Q: The target is ribonuclease Z from Bacillota: MEVILTLENRNGMLFNHRRLSRDRRVCEKILDYSNEKELWMNAYSRKLFTDLTDINSIQVDEEFLDKSQSICFVENQDITPYLPKIDTLVLFQWNRDYPADFFFTVDLSQWNLISTEDFEGTSHEKITMEVYKKDL

The starting binder is a nanobody, numbered sequentially along its chain: QVQLVESGGGLVQAGGSLRLSCVVSGSDFDEDVTGWYRQAPGKQRELVAAIFSAGRIKYVDSVKGRFTISKDNAKKTVYLQMNSLKPEDTADYFCNLVLNTPYGGSVWGQGTQVTVSS

A model of the two together, with the target as the first chain:
């Protein structure tokens, strides 16, 4: 299973139960990454994709981390209980400091960074897409 | 085309210091992710430190405050300053470069051995 997250500079994910930021280019990159595969998320995250074109592959389920064998976009849950079934982490770095009270805590020292790409967002000067794999 | 040449490994007493260097050729370097990994006998390879394109630096918890990663873009060189060395730091140390491209690309050096005696 692959998991996609968005992080600020200190690995923050949320503040007061809300996402820290949003960018149309990130949503487009997520769709491009998932391509022909199923992309799973909850209803909160699904709203980010409302204005984007044909997204027939998006599966909306509140238990998506339990049910998916494919790609999960995670904004507001701790993925630590699911680590045994995760082989790929896709991290979008906002490259900004945002206030946060909910954090990504996975120790990436045992993971391999296999891909990095900088791109310009619609509202962010530089966003970095990082792909980590557990297998060496 | 991309090549990584490591140097600076060796035998050192506990509490001592070493400086590893990795010279990169065949890449733009400035926007690539550069870092150091290590592998002790019978263990998985682990990240030691990395510098990301936006300037973010990561260390594994066990080396924080003792090791410092830096780079010189003009020389296309990444460094690892290792202070207060412990026997647990004994490993092969590998330089790594991840190309800043949508298609990915990871290149490894051949490694340099660091041995810390008690």
């Amino acid at each position: 299973m692959e998991v996609i997250l968005t992080l600020e500079n200190r690995n923050g994910m949320l503040f007061n139960h809300r996402r820290l930021s949003r960018d149309r280019r990130v949503c487009e990159k997520i769709l491009d990454y998932s391509n022909e595969k199923e992309l799973w998320m909850n209803a909160y995250s699904r709203k980010l994709f409302t204005d984007l074109t044909d997204i027939n592959s998006i599966q909306v389920d509140e238990e998506f981390l339990d049910k998916s064998q494919s790609i999960c976009f995670v904004e507001n849950q701790d993925i630590t209980p699911y680590l045994p079934k995760i082989d790929t982490l896709v991290l979008f770095q906002w490259n900004r400091d945002y206030p946060a009270d909910f954090f990504f805590t996975v120790d990436l020292s045992q993971w391999n960074l296999i891909s990095t790409e900088d791109f310009e967002g619609t509202s962010h000067e530089k966003i970095t897409m990082e792909v980590y794999k557990k297998d060496l | 085309q991309v090549q990584l040449v490591e140097s600076g490994g060796g035998l050192v007493q506990a509490g001592g210091s070493l400086r590893l260097s990795c010279v990169v050729s065949g890449s733009d370097f400035d926007e690539d992710v550069t870092g150091w990994y290590r592998q002790a006998p019978g263990k998985q390879r682990e990240l030691v430190a990395a510098i990301f394109s936006a300037g973010r630096i990561k260390y594994v918890d066990s080396v924080k405050g003792r090791f410092t990663i830096s780079k010189d873009n003009a020389k296309k060189t990444v460094y690892l300053q290792m202070n207060s060395l412990k026997p647990e730091d004994t490993a092969d140390y590998f330089c790594n470069l991840v190309l800043n491209t949508p298609y990915g690309g990871s290149v490894w050096g051949q490694g340099t051995q660091v041995t810390v005696s008690s």

A: All structures and binding outcomes here are computational predictions, not measurements.

Q: The first step changes the binder's V to A at position 33, A to L at 54 and L to K at 99. Does that weaken or strengthen association?

A: It is predicted to strengthen it, and all three enter the working design. In CDR1, A33 only grazes target L113 and T116, where valine packed. In CDR2, L54 keeps the contact with target N95 and also reaches K126. CDR3 position 99 still just brushes target T116. Framework Y37 gains packing on target N112 and a hydrogen bond to the L113 backbone, while framework E46 meets target S109. The binder may sit more snugly, though no substitution can take sole credit.

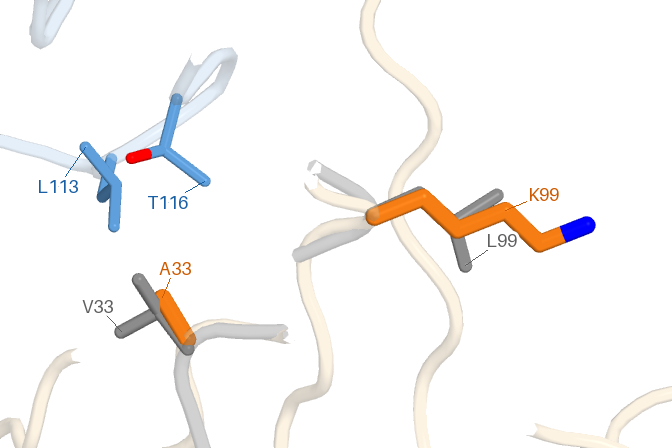
V to A at 33 and L to K at 99 near target L113 and T116, with old side chains gray, new ones orange and target residues blue. Each close-up shows one of several predicted models, with close polar atoms joined by dashes; a bond that most other predictions lack is treated as absent in the text.

Q: Is N to M at position 100, with T to N at 101, favourable?

A: No, it is predicted to be highly unfavourable, with no reliable pose. In CDR3, N100 hydrogen-bonds to target D118, including its backbone, and T101 pairs backbones with target T116. Methionine lacks asparagine's amide, a plausible cause.

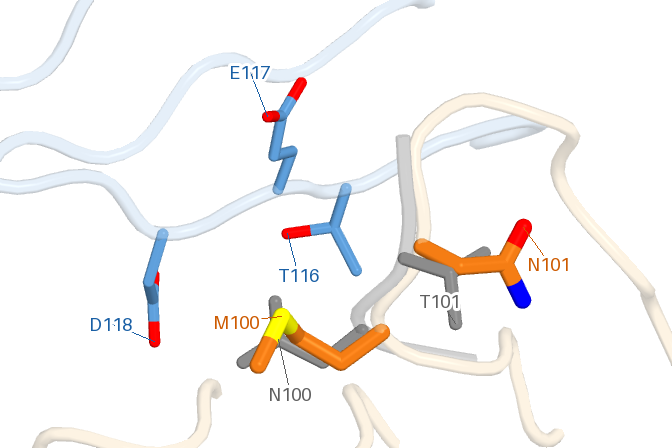
N to M at 100 and T to N at 101, with target T116, E117 and D118.

Q: How would A to T at position 33, R to K at 56 and T to N at 101 change the interaction?

A: They would be expected to weaken it. CDR2's R56 packs against target Q93 and forms a salt bridge with E130. The shorter lysine hydrogen-bonds to Q93 but loses that bridge, which may explain the decline. Binder T33 packs on target L113, and N101 keeps the backbone bond, pointing to position 100 as the previous step's likelier problem.

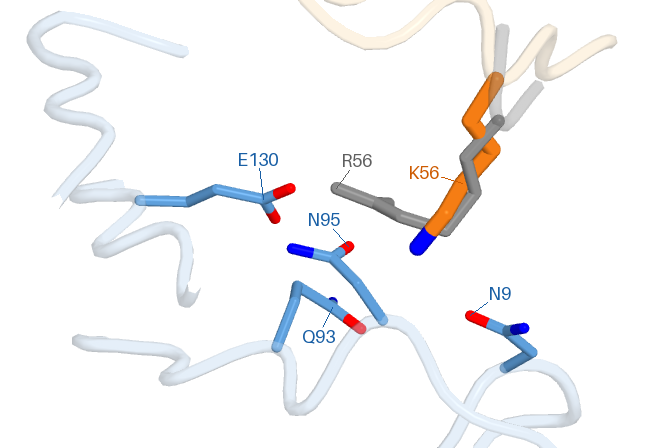
R to K at 56, with target N9, Q93, N95 and E130.

Q: Summarise the consequence of R to Q at position 56 and N to D at 100.

A: Greatly reduced predicted binding, without a dependable pose. Glutamine has no charge to pair with target E130, and aspartate would bring a negative charge to target D118. Either could be responsible.

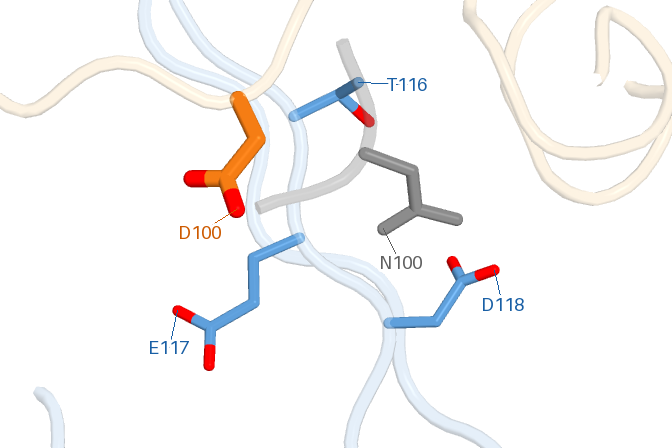
N to D at 100, laid onto the earlier pose, with target T116, E117 and D118.

Q: Is the effect of F to W at position 52 and G to L at 104 positive, negative or null?

A: Strongly negative for predicted affinity. Like phenylalanine, CDR2's W52 rests on target L113 and E130, and it adds a hydrogen bond to E130. In CDR3, L104 packs against target I114, which glycine only skimmed. These contacts don't explain the loss, though extra bulk or reduced loop flexibility might.

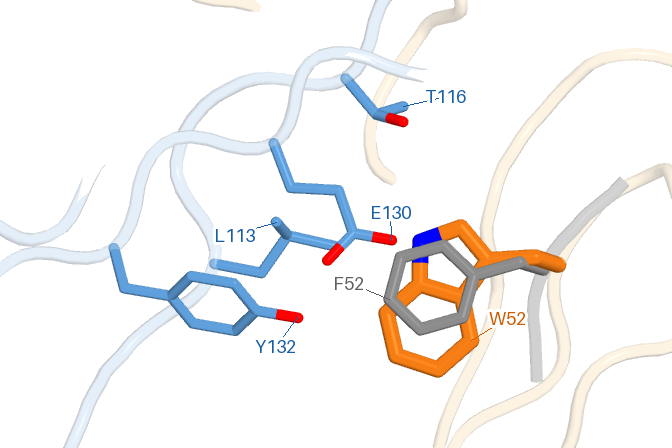
F to W at 52, with target L113, T116, E130 and Y132.

Q: How do D to E at position 30 and G to E at 105 affect the favourability of binding?

A: It goes up in the prediction, and both join the working design. CDR1 position 30 has no lasting target contact either way, and CDR3 position 105 still only grazes target I114. The contacts offer no explanation.

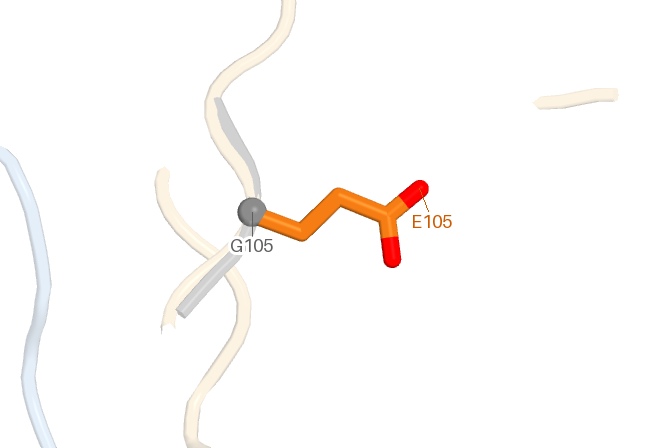
G to E at 105, with no target residue close enough to draw.

Q: Do L to G at position 54 and G to L at 104 weaken or strengthen association?

A: They weaken it in the model. Glycine at 54 gives up leucine's packing on target N95 and hardly reaches K126. Binder L104 again meets target I114. It appears in two losing variants, which raises suspicion without isolating it.

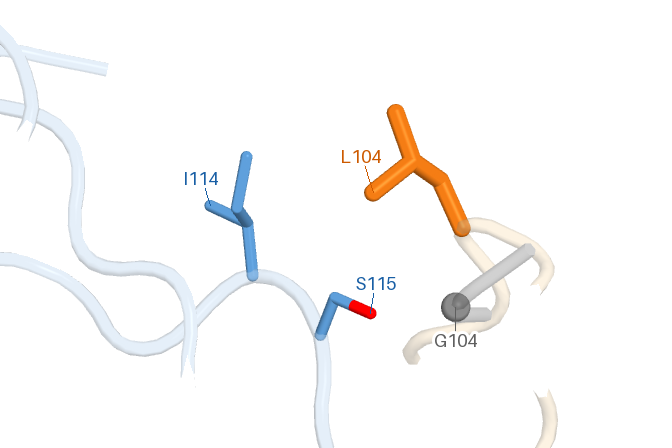
G to L at 104, with target I114 and S115.

Q: Is E to D at position 31, with L to F at 54, a favourable change?

A: No, the prediction is unfavourable. Shortening CDR1's E31 removes a like-charge approach to target D118, and binder F54 packs on target N95 and K126 as leucine does. Neither explains the decline, although a rigid ring may fit less comfortably.

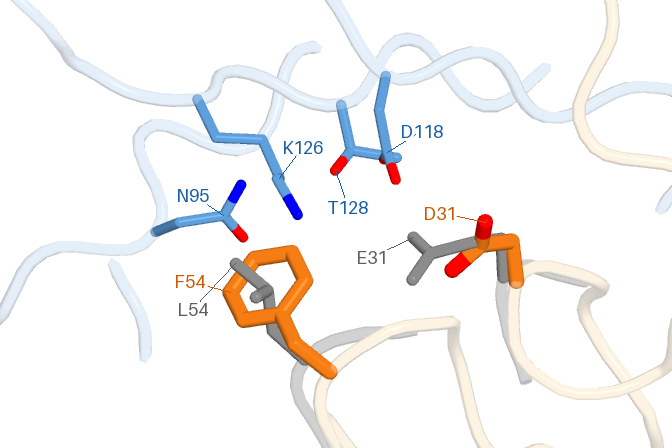
L to F at 54 and E to D at 31, with target N95, D118, K126 and T128.

Q: How would I to T at position 57 and Y to E at 103 change the interaction?

A: They are predicted to strengthen it, so the working design takes both. CDR2 position 57 makes no steady target contact before or after, and CDR3's E103 gains only a glancing one with target S115. Both become more polar, but the contacts leave the gain unexplained.

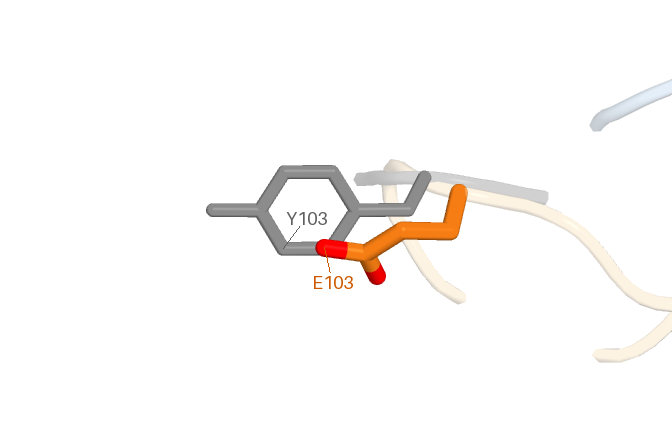
Y to E at 103, with no target residue near enough to show.

Q: What is the binding consequence of R to L at position 56 and N to I at 100?

A: Sharply reduced binding is predicted, and no trustworthy pose emerges. The working design's R56 now packs on target N9 and Q93, hydrogen-bonds to N95 and bridges to E130, while its N100 holds target D118. Hydrocarbon side chains can supply none of those polar bonds.

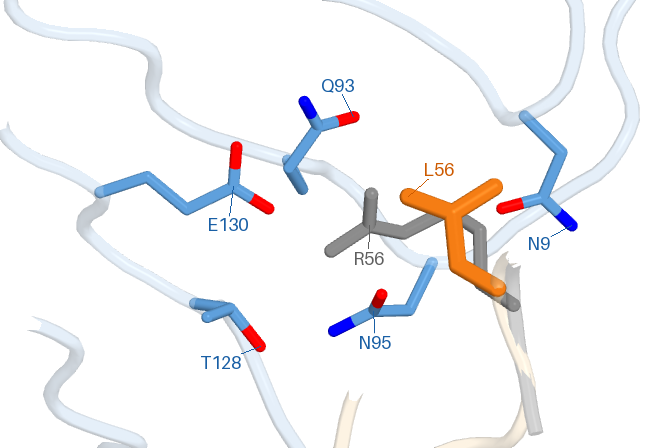
R to L at 56, laid onto the earlier pose, with target N9, Q93, N95, T128 and E130.

Q: Is the effect of K to G at position 99 and T to G at 101 positive, negative or null?

A: About null for predicted affinity, so the working design stays as it is. Binder position 99 still skims target T116, and G101 keeps the backbone hydrogen bond to it. That bond needs no side chain, which probably explains the tolerance.

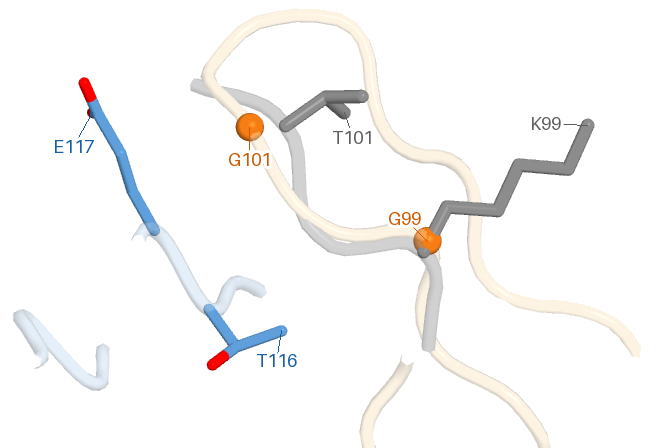
T to G at 101 and K to G at 99, with target T116 and E117.

Q: How is the favourability of binding affected by V to I at position 98 and G to N at 104?

A: The computed favourability drops steeply. CDR3's V98 sits on target L113, S115 and T116, and isoleucine adds I114. Binder N104 packs on target S115 and hydrogen-bonds to the T116 backbone. However, binder T101 loses its own bond to T116, and N100 its packing on target D118. The new contacts seem to displace more useful ones.

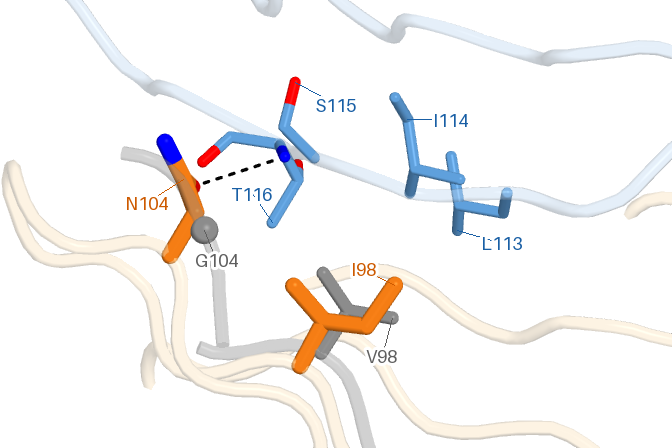
V to I at 98 and G to N at 104, with target L113, I114, S115 and T116.

Q: Do R to N at position 56 and E to R at 103 weaken or strengthen association?

A: They weaken the modelled association greatly. Binder N56 only brushes target N95, losing arginine's whole network, including the E130 salt bridge. Binder R103 reverses a charge and scarcely reaches target I114. The lost network looks the likelier cause.

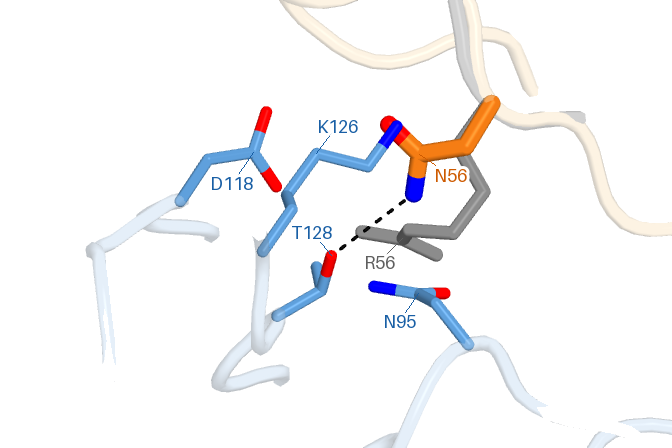
R to N at 56, with the old binder laid onto the new pose, and target N95, D118, K126 and T128.

Q: Is F to L at position 52, with R to K at 56, favourable?

A: No, it is predicted to be very unfavourable. Binder L52 makes only faint contact with target L113, E130 and Y132, while K56 grazes target N9 and Q93 and forms no salt bridge. Binder A33, L47 and K58 also lose packing. Positive charge alone seems insufficient at 56.

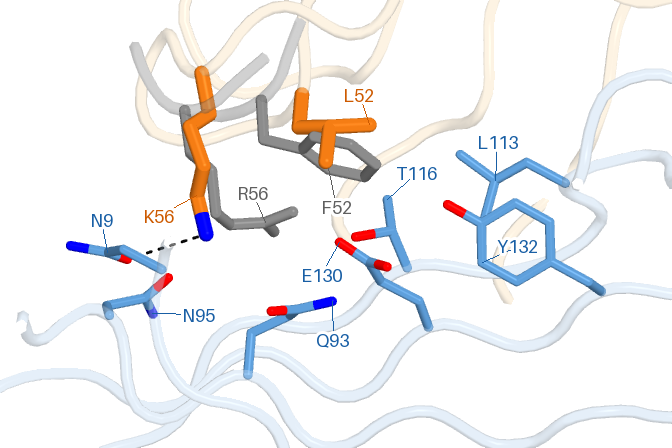
R to K at 56 and F to L at 52, with target N9, Q93, N95, L113, T116, E130 and Y132.

Q: How would V to F at position 98 and G to Q at 104 change the interaction?

A: They would be expected to weaken it severely, and no credible pose is found. Both add bulk beside the target strand from L113 to T116, where valine packed and glycine lay lightly, so crowding is a reasonable guess.

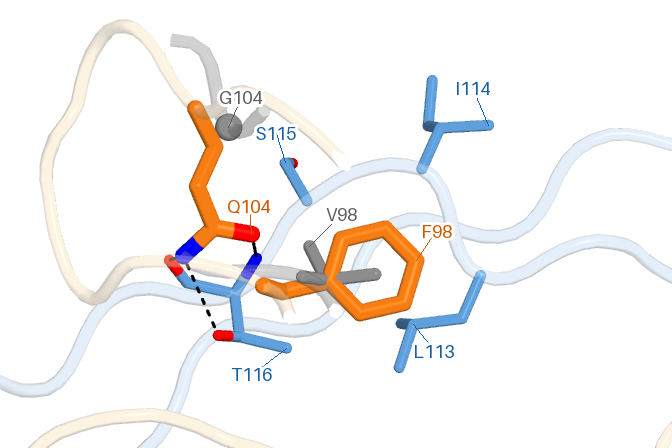
V to F at 98 and G to Q at 104, with target L113, I114, S115 and T116.

Q: Summarise the consequence of N to S at position 100 and P to I at 102.

A: Much reduced predicted binding. Binder S100 loses the hydrogen bonds to target D118, perhaps being too short, and I102 only skims target S115 and E117, whereas proline packed on E117. A new salt bridge from binder K58 to target E130 does not compensate.

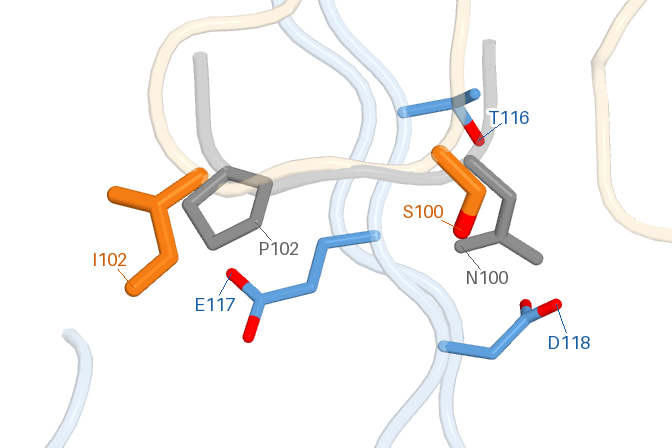
N to S at 100 and P to I at 102, with target T116, E117 and D118.

Q: Which design is best overall?

A: The working design carrying E30, A33, L54, T57, K99, E103 and E105. It has a confidently modelled interface and far better predicted binding than the start: QVQLVESGGGLVQAGGSLRLSCVVSGSDFEEDATGWYRQAPGKQRELVAAIFSLGRTKYVDSVKGRFTISKDNAKKTVYLQMNSLKPEDTADYFCNLVKNTPEGESVWGQGTQVTVSS

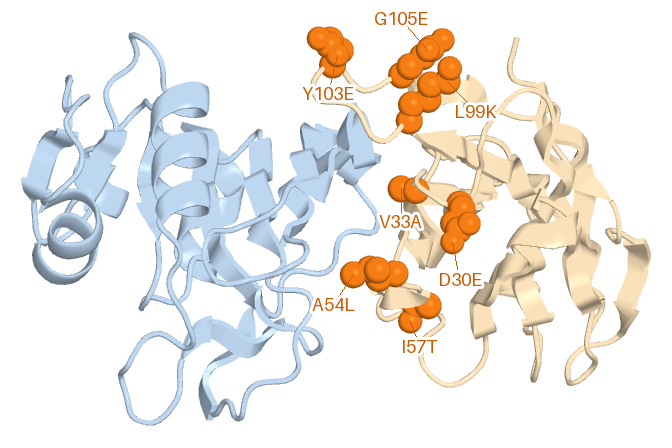
The final complex, with the target pale blue, the binder pale orange and side chains that differ from the start as orange spheres.

Q: What does this target want from a binder?

A: The predictions favour arginine at 56, reaching target E130 and N95, and asparagine at 100, bonding to target D118 alongside binder S53. They favour compact packing on the target's L113 to E117 stretch from binder A33, F52, V98 and P102, with leucine at 54 against target N95 and K126. Framework Y37 and L47 add hydrogen bonds to the target backbone. Position 101 contributes through its own backbone and, like 99, tolerates glycine, while polar residues are accepted at peripheral positions 30, 57, 103 and 105.

The predictions argue against replacing R56 or N100, resizing F52, or enlarging V98 or G104. Every such variant fares worse, though each carries other substitutions, so individual blame remains an inference.